# Side-chain edits in a nanobody designed against human FAM3C

Target, human FAM3C: QVFEIKMDASLGNLFARSALDTAARSTKPPRYKCGISKACPEKHFAFKMASGAANVVGPKICLEDNVLMSGVKNNVGRGINVALANGKTGEVLDTKYFDMWGGDVAPFIEFLKAIQDGTIVLMGTYDDGATKLNDEARRLIADLGSTSITNLGFRDNWVFCGGKGIKTKSPFEQHIKNNKDTNKYEGWPEVVEMEGCIPQKQD

Starting nanobody: QWQLVESGGGLVQAGGSLRLSCTASGFTVSKHPMGWYRQTAGNEREWVAFILRSGDTIYADSVKGRFTISRDNAKNTVYLQMNSLKPEDTAVYYCAAKRRDSFKFSWGQGTPVTVSS

Structure prediction before any mutation:
């Protein structure tokens, strides 16, 4: 099974088993790339990412032992934080953040439209990713394989890995709603984390 | 200019306790989110705990229930009380202050903590 930017149902089955293995083995594992709990199969990229926690701990995005975005690197910001990587090689193409509370959605839409086919797209929220989002931005992110983006609300925590040109919904997405009855912090949900193995684009 | 000075690190046996201190100068700790990160060899720093301007606290899952962050505004100091220490808590611990409006941090020099089995 090989990763195409257009993920199919057979990848979903493999991913479901991998996600279960990760949860079952999340104790003192050997050190694997990005600190995930299991080595990825051949021709896969390891990743681990986390949303921000409240408005003080920034998101973290790691791909193949390369931390692309983090609070420590000072390259994260309020809103939606995005890392782009070549789907065939895993090479980092860009890292940017777009303030969706106080900023403008238009530059974010321009950025999304410019992503080339075959690109891995990793996204995580910090503080609020939703206030400035509009229907066009949500549709563009849904086209990258997101299921949850249509329901992303004020101060929800969300992490997502998708691809430009994907034909099916991505199995790599976690979303925790802001809800005063379930929030772990005053005004924000608990951080959401996700790890996994992204099949490399094959030719 | 902003300065953060950590102290209180050292060697402790598993199951033991240690209290770290971070004294700030050049700014008032109660006006900024303050926190602790830690770093092991070969890895990027990871967050441990934060105390918000309001006094509310947040913790990484790996330390929740064992570590407590607090502040003493009169001494302009933030503390990390570390209980039930495990060998995996061995790291250099860094104090961090979140700068307003930029989502960037100022860092202390770090204080090493070793937890022996």
């Amino acid at each position: 099974q090989v990763f195409e930017i257009k993920m199919d149902a057979s990848l979903g089955n493999l991913f479901a088993r991998s996600a279960l293995d990760t949860a079952a083995r999340s104790t003192k594992p050997p050190r694997y790339k990005c600190g995930i709990s299991k080595a990825c199969p051949e021709k896969h990229f390891a990743f681990k990412m986390a949303s921000g926690a409240a408005n003080v701990v920034g998101p973290k995005i790691c791909l193949e032992d390369n931390v692309l975005m983090s609070g420590v690197k000072n390259n994260v910001g309020r809103g939606i934080n995005v890392a782009l990587a070549n789907g065939k090689t895993g090479e980092v193409l860009d890292t940017k953040y777009f303030d969706m509370w106080g900023g403008d959605v238009a530059p974010f839409i321009e950025f999304l439209k410019a992503i080339q086919d075959g690109t891995i797209v990793l996204m995580g929220t910090y503080d609020d990713g939703a206030t400035k989002l509009n229907d066009e931005a949500r549709r563009l992110i849904a086209d990258l394989g997101s299921t949850s983006i249509t329901n992303l609300g004020f101060r929800d925590n969300w992490v997502f890995c998708g691809g430009k040109g994907i034909k099916t919904k991505s199995p790599f997405e976690q979303h925790i709603k802001n809800n005063k009855d379930t929030n772990k912090y005053e005004g924000w949900p608990e951080v959401v984390e996700m790890e996994g193995c992204i099949p490399q684009k094959q030719d | 200019q902003w300065q953060l000075v950590e102290s209180g690190g050292g060697l402790v046996q598993a199951g033991g306790s240690l209290r770290l201190s971070c004294t700030a100068s050049g700014f008032t700790v109660s006006k900024h989110p303050m926190g602790w990160y830690r770093q092991t060899a070969g890895n990027e720093r990871e967050w441990v705990a934060f105390i918000l301007r309001s006094g509310d606290t947040i913790y990484a899952d790996s330390v929740k229930g064992r570590f407590t962050i607090s502040r003493d505004n009169a001494k302009n100091t933030v503390y990390l009380q570390m209980n039930s220490l495990k060998p995996e808590d061995t790291a250099v611990y860094y104090c961090a202050a979140k700068r307003r409006d930029s989502f960037k941090f100022s860092w202390g020099q770090g204080t090493p903590v070793t937890v022996s089995s």

The site combines exposed valines (Val56, Val57 and helical Val72) with polar and aromatic loop residues, including Asn74, Arg78, Tyr126 and Tyr185. The starting nanobody surrounds target Val56 and Val57 with Pro33, Trp47, Phe50, Leu52 and Lys98, while its framework residues Tyr37 and Trp107 cover target Val72. Numbering is sequential along each chain and follows no antibody scheme.

All structures and binding effects described here are predicted rather than measured. Each candidate is made from, and compared with, the baseline, meaning the best nanobody so far.

## 1. Phenylalanine 103 to tyrosine

Changing CDR3 phenylalanine 103 to tyrosine leaves predicted affinity about the same. Both rings lie against target Arg78 and Tyr126, and tyrosine adds contact with Gly77 and a hydrogen bond to Asp127. That bond may only repay the cost of removing water from the polar groups. The edit is not retained.

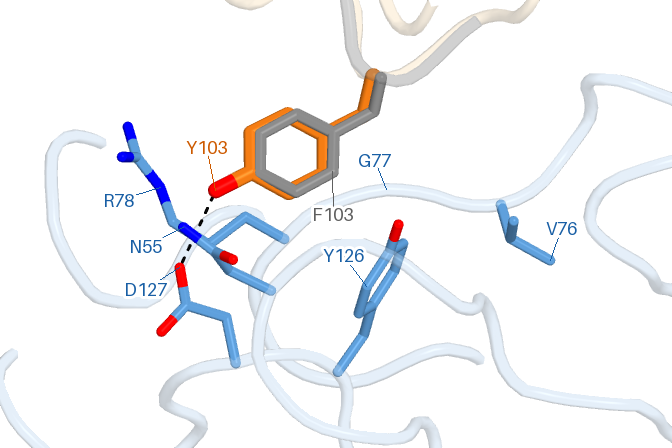
Phenylalanine 103 (gray) to tyrosine (orange), with target residues in blue, including Arg78, Tyr126 and Asp127. Each close-up shows one of several predicted models, with close polar atoms joined by dashes; the description keeps to bonds found in a majority of the models.

## 2. Serine 102 to threonine

The predicted effect of serine 102 to threonine, in CDR3, is neutral. Neither residue keeps steady contact with the target, so the added methyl group probably has nothing to engage. The baseline stands.

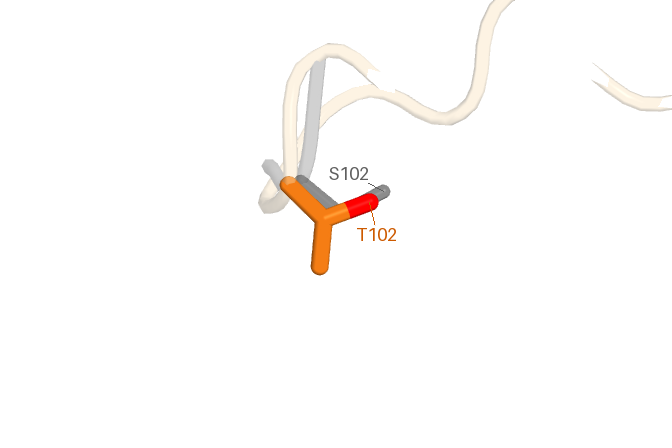
Serine 102 to threonine, with no target residue near enough to draw.

## 3. Phenylalanine 50 to methionine

With CDR2 phenylalanine 50 changed to methionine, predicted affinity falls. Phe50 covers target Val56 and Val57, whereas the edited nanobody cannot be placed reliably. A rigid ring may cover these valines better than a flexible chain, and Phe50 stays.

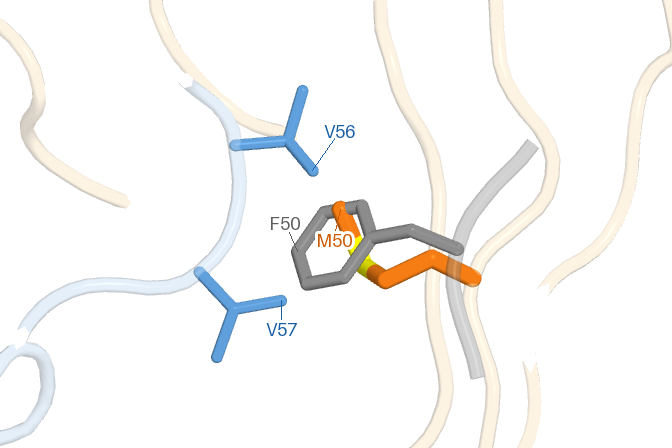
Phenylalanine 50 to methionine, with target Val56 and Val57.

## 4. Isoleucine 58 to tyrosine

Isoleucine 58 to tyrosine, in CDR2, has a negative predicted effect. Ile58 rests against target Tyr185. The larger ring may not fit there, although the new complex is too uncertain to show this. The edit is dropped.

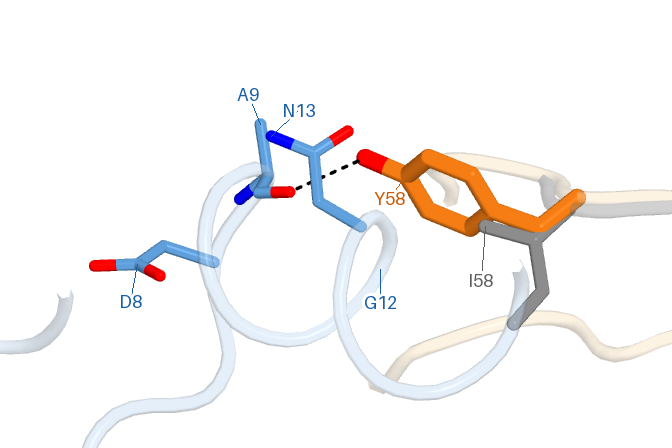
Isoleucine 58 to tyrosine, with the old binder laid onto the new pose beside target Asp8, Ala9, Gly12 and Asn13.

## 5. Isoleucine 58 to glutamate

Changing isoleucine 58 to glutamate makes predicted affinity fall. No dependable binding geometry emerges. Placing a charge where isoleucine meets the ring of target Tyr185 plausibly costs both hydration and nonpolar contact. Ile58 remains.

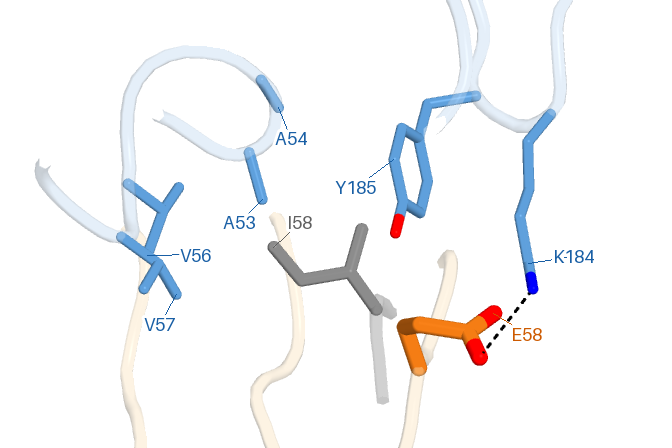
Isoleucine 58 to glutamate, with target residues including Val56, Lys184 and Tyr185.

## 6. Isoleucine 58 to leucine

For isoleucine 58 to leucine, predicted affinity is essentially unchanged. Leucine preserves the contact with target Tyr185, suggesting that an aliphatic side chain of this size suits the position. A salt bridge also appears between binder Asp61 and target Lys184, without evident benefit. The baseline keeps isoleucine.

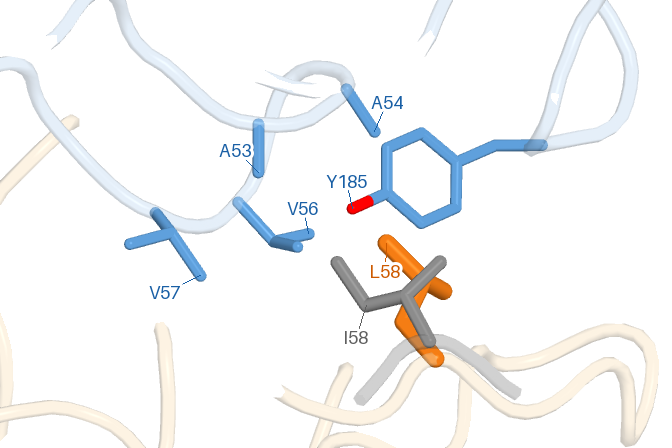
Isoleucine 58 to leucine, with target residues including Val56, Val57 and Tyr185.

## 7. Edits at positions 50, 56 and 105

This candidate combines phenylalanine 50 to methionine and aspartate 56 to histidine in CDR2 with phenylalanine 105 to asparagine in CDR3, and the predicted effect is negative. In the baseline, binder Asp56 sits near the like-charged target Glu186, and Phe105 only grazes target Val56, Gly71 and Asn74. The new contacts cannot be assigned with confidence. Met50 is unfavorable alone and could explain the loss, leaving the other two edits unresolved. None is kept.

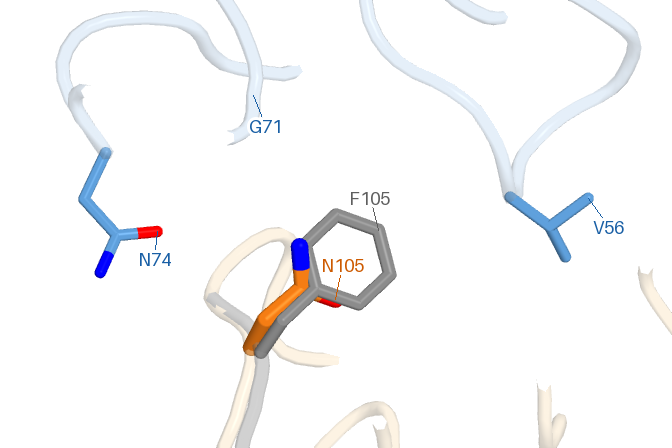
Phenylalanine 105 to asparagine, with target Val56, Gly71 and Asn74.

## 8. Edits at positions 33, 50 and 104

When proline 33 to isoleucine (CDR1), phenylalanine 50 to tyrosine (CDR2) and lysine 104 to alanine (CDR3) are combined, predicted affinity falls. Binder Pro33 and Phe50 originally meet target Val56, and Lys104 hydrogen-bonds to the backbone of target Asn74. Each edit thus alters an existing contact, and with the resulting placement uncertain, none can be singled out. All three are discarded.

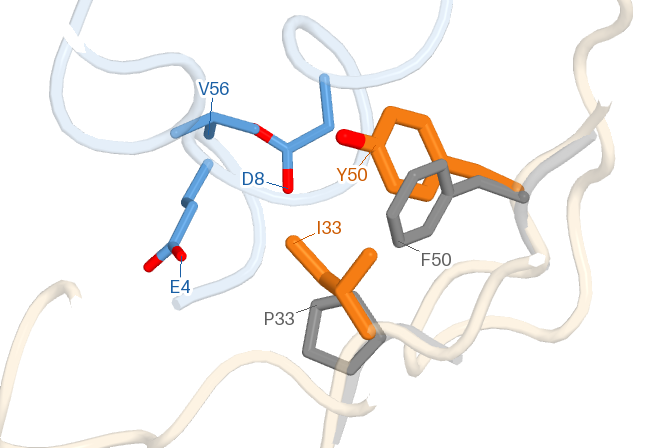
Proline 33 to isoleucine and phenylalanine 50 to tyrosine, with the old binder laid onto the new pose and target Glu4, Asp8 and Val56 drawn.

## 9. Edits at positions 31, 103 and 105

Together, lysine 31 to serine, phenylalanine 103 to tyrosine and phenylalanine 105 to leucine have a large positive predicted effect. Position 31, in CDR1, makes no lasting target contact before or after. Tyr103 keeps the contacts with target Arg78 and Tyr126, reaches Asn55 and hydrogen-bonds to Asp127. Where Phe105 made only glancing contact, Leu105 settles against target Gly71 and forms a backbone hydrogen bond with Asn74. Binder Asp61 also pairs with target Lys184.

The smaller leucine may let CDR3 sit more comfortably, but this candidate does not separate the edits, and Tyr103 alone is neutral in candidate 1. All three enter the baseline.

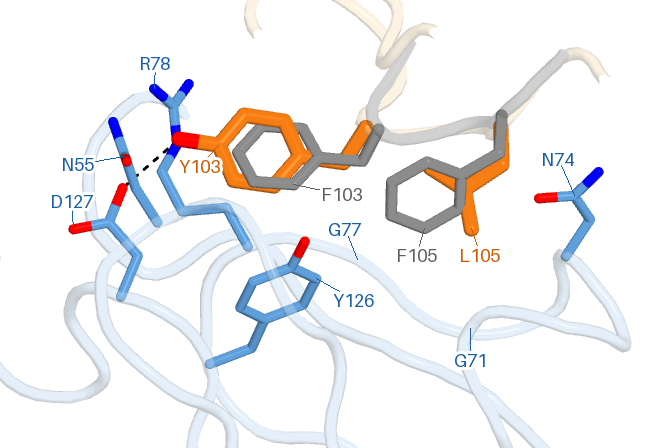
Phenylalanine 103 to tyrosine and phenylalanine 105 to leucine, with target residues including Gly71, Asn74, Arg78, Tyr126 and Asp127.

## 10. Tyrosine 103 to glutamate

On changing tyrosine 103 to glutamate, predicted affinity falls sharply. The ring that lay against target Asn55, Arg78 and Tyr126 is gone, and the complex is no longer well defined. Glutamate could in principle pair with Arg78, but lost aromatic surface and repulsion from target Asp127 probably outweigh that attraction. Tyr103 stays.

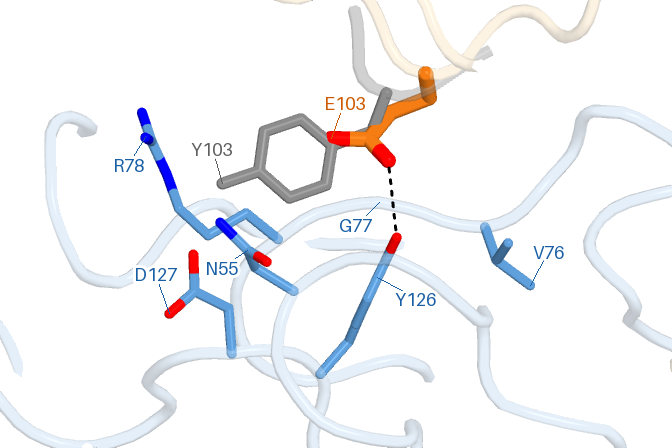
Tyrosine 103 to glutamate, with target residues including Arg78, Tyr126 and Asp127.

## 11. Lysine 98 to leucine

With lysine 98 changed to leucine in CDR3, predicted affinity rises. Lysine touches target Asn55 and Val56 and hydrogen-bonds to the Asn55 backbone, while leucine keeps only the Val56 contact. A gain despite the lost bond suggests that a partly buried charge is costly beside this valine. Leu98 joins the baseline.

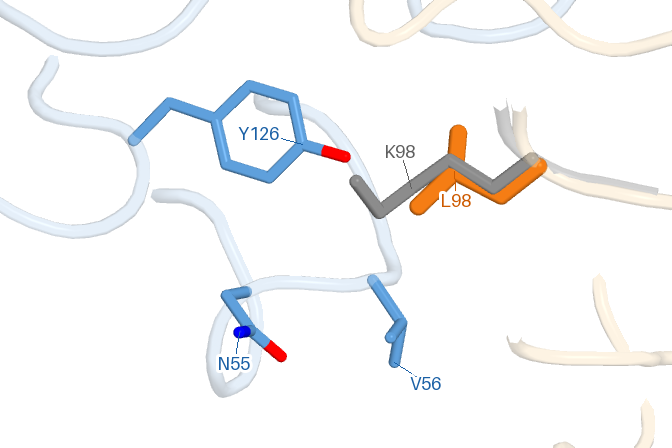
Lysine 98 to leucine, with target Asn55, Val56 and Tyr126.

## 12. Arginine 100 to serine

Arginine 100 to serine, in CDR3, has no appreciable predicted effect. Arginine's hydrogen bond to the target Asn55 backbone disappears, and serine makes no steady contact. The bond may be dispensable, or offset by changes elsewhere, such as a new hydrogen bond from binder Ser54 to target Glu186. Arg100 is retained.

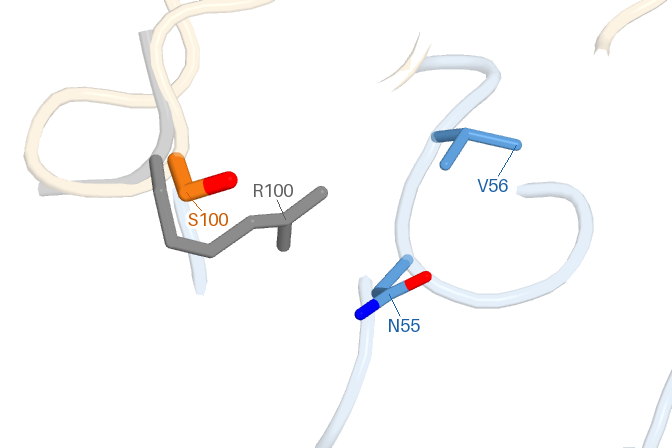
Arginine 100 to serine, with target Asn55 and Val56.

## 13. Tyrosine 103 to phenylalanine

Reverting tyrosine 103 to phenylalanine leaves predicted affinity level. The hydrogen bond to target Asp127 is lost, but the ring still meets Arg78 and Tyr126, so it appears to matter more than the hydroxyl. The baseline keeps tyrosine.

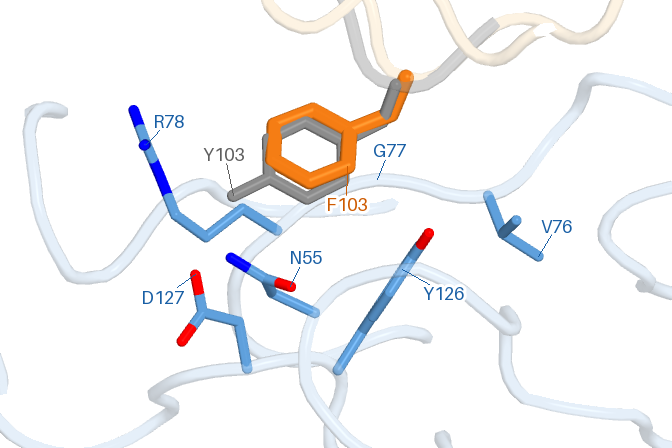
Tyrosine 103 to phenylalanine, with target residues including Arg78, Tyr126 and Asp127.

## 14. Leucine 98 to glutamine

The predicted effect of leucine 98 to glutamine is slightly positive. Glutamine maintains the contact with target Val56 and adds hydrogen bonds to the Asn55 backbone and to Tyr126. Its neutral amide seems to supply polar bonding without the charge that may penalize lysine. Gln98 is carried forward.

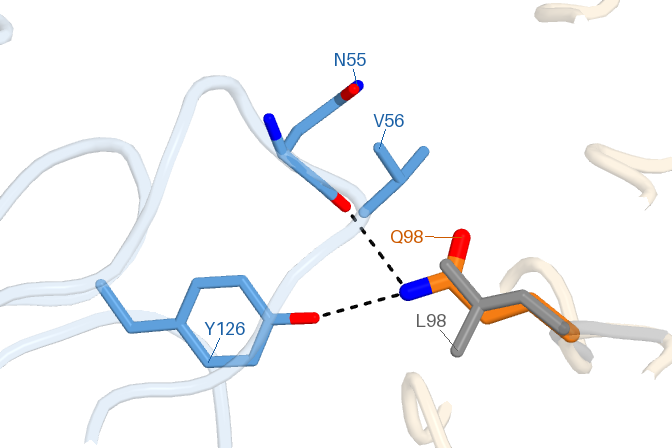
Leucine 98 to glutamine, with target Asn55, Val56 and Tyr126.

## 15. Isoleucine 58 to valine

Shortening isoleucine 58 to valine makes predicted affinity fall. In this baseline, isoleucine touches both Val56 and Tyr185 of the target, while valine reaches only Tyr185. The extra carbon probably helps span the two, consistent with the earlier tolerance of equally sized leucine. Ile58 stays.

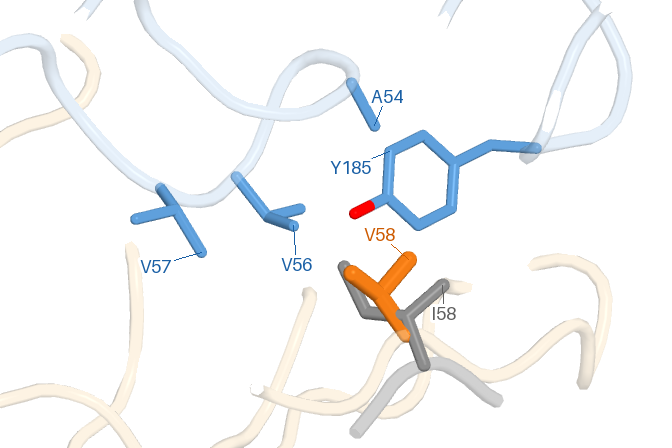
Isoleucine 58 to valine, with target Ala54, Val56, Val57 and Tyr185.

## 16. Tyrosine 103 to phenylalanine alongside Gln98

Tyrosine 103 to phenylalanine, now with binder Gln98 present, has a neutral predicted effect. Both rings contact target Asn55, Arg78, Tyr126 and Asp127, and the lost hydrogen bond to Asp127 again seems to contribute little. The baseline is unchanged.

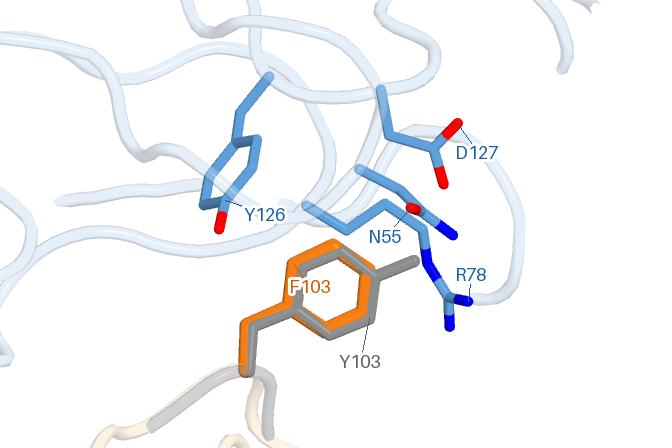
Tyrosine 103 to phenylalanine, with target Asn55, Arg78, Tyr126 and Asp127.

## 17. Leucine 105 to phenylalanine

After reverting leucine 105 to phenylalanine, predicted affinity falls. The contacts do not explain this, since phenylalanine keeps the backbone hydrogen bond to target Asn74 and even adds contact with Gly71. The reversion does isolate a preference for leucine, suggesting that it contributes to the gain in candidate 9. Leu105 is kept.

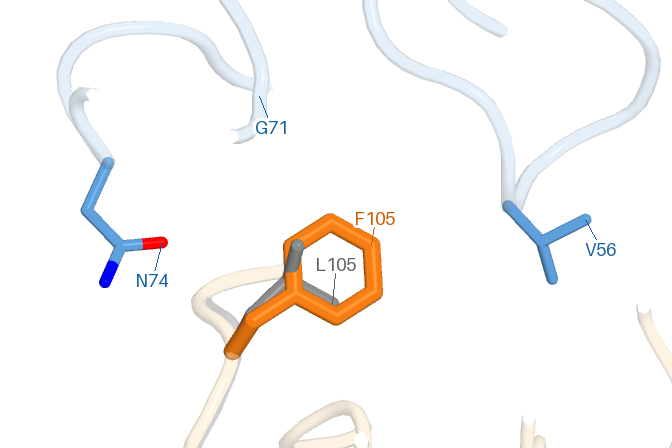
Leucine 105 to phenylalanine, with target Val56, Gly71 and Asn74.

## The final design and what FAM3C favors

Candidate 14 is the best overall, with predicted affinity far above the start and a confidently modelled interface. Its net edits are lysine 31 to serine, lysine 98 to glutamine, phenylalanine 103 to tyrosine and phenylalanine 105 to leucine.

Final nanobody: QWQLVESGGGLVQAGGSLRLSCTASGFTVSSHPMGWYRQTAGNEREWVAFILRSGDTIYADSVKGRFTISRDNAKNTVYLQMNSLKPEDTAVYYCAAQRRDSYKLSWGQGTPVTVSS

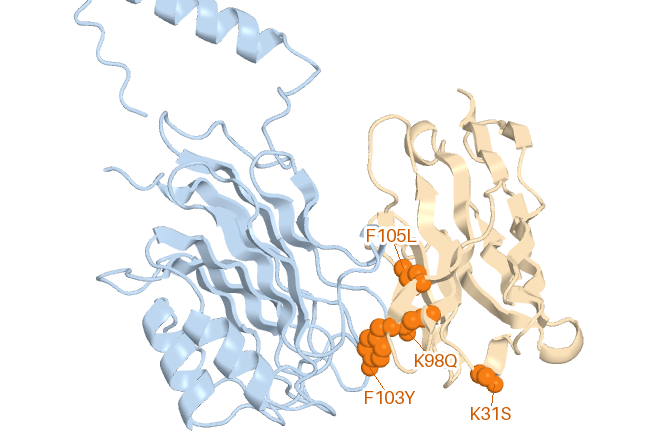
The final complex, with the target pale blue, the binder pale orange and side chains that differ from the start as orange spheres.

The predictions favor nonpolar cover for the target's valines. Binder Pro33, Trp47, Phe50, Leu52 and Ile58 enclose target Val56 and Val57, while binder Tyr37 and Trp107 meet Val72. Polar contacts border this core: binder Lys104 and Leu105 hydrogen-bond with target Asn74, and binder Glu44 and Asp61 form salt bridges with target Lys60 and Lys184, respectively.

At the edited binder positions, the predictions favor phenylalanine at 50, isoleucine or leucine at 58, and leucine over phenylalanine at 105. Position 103 calls for an aromatic ring, with the hydroxyl optional, and position 98 for an uncharged side chain, with hydrogen-bonding glutamine slightly ahead of leucine. The contribution of Ser31 remains unresolved. The choices predicted to be unfavorable are methionine at 50, lysine at 98, a shorter, aromatic or acidic residue at 58 and, most strongly, glutamate at 103.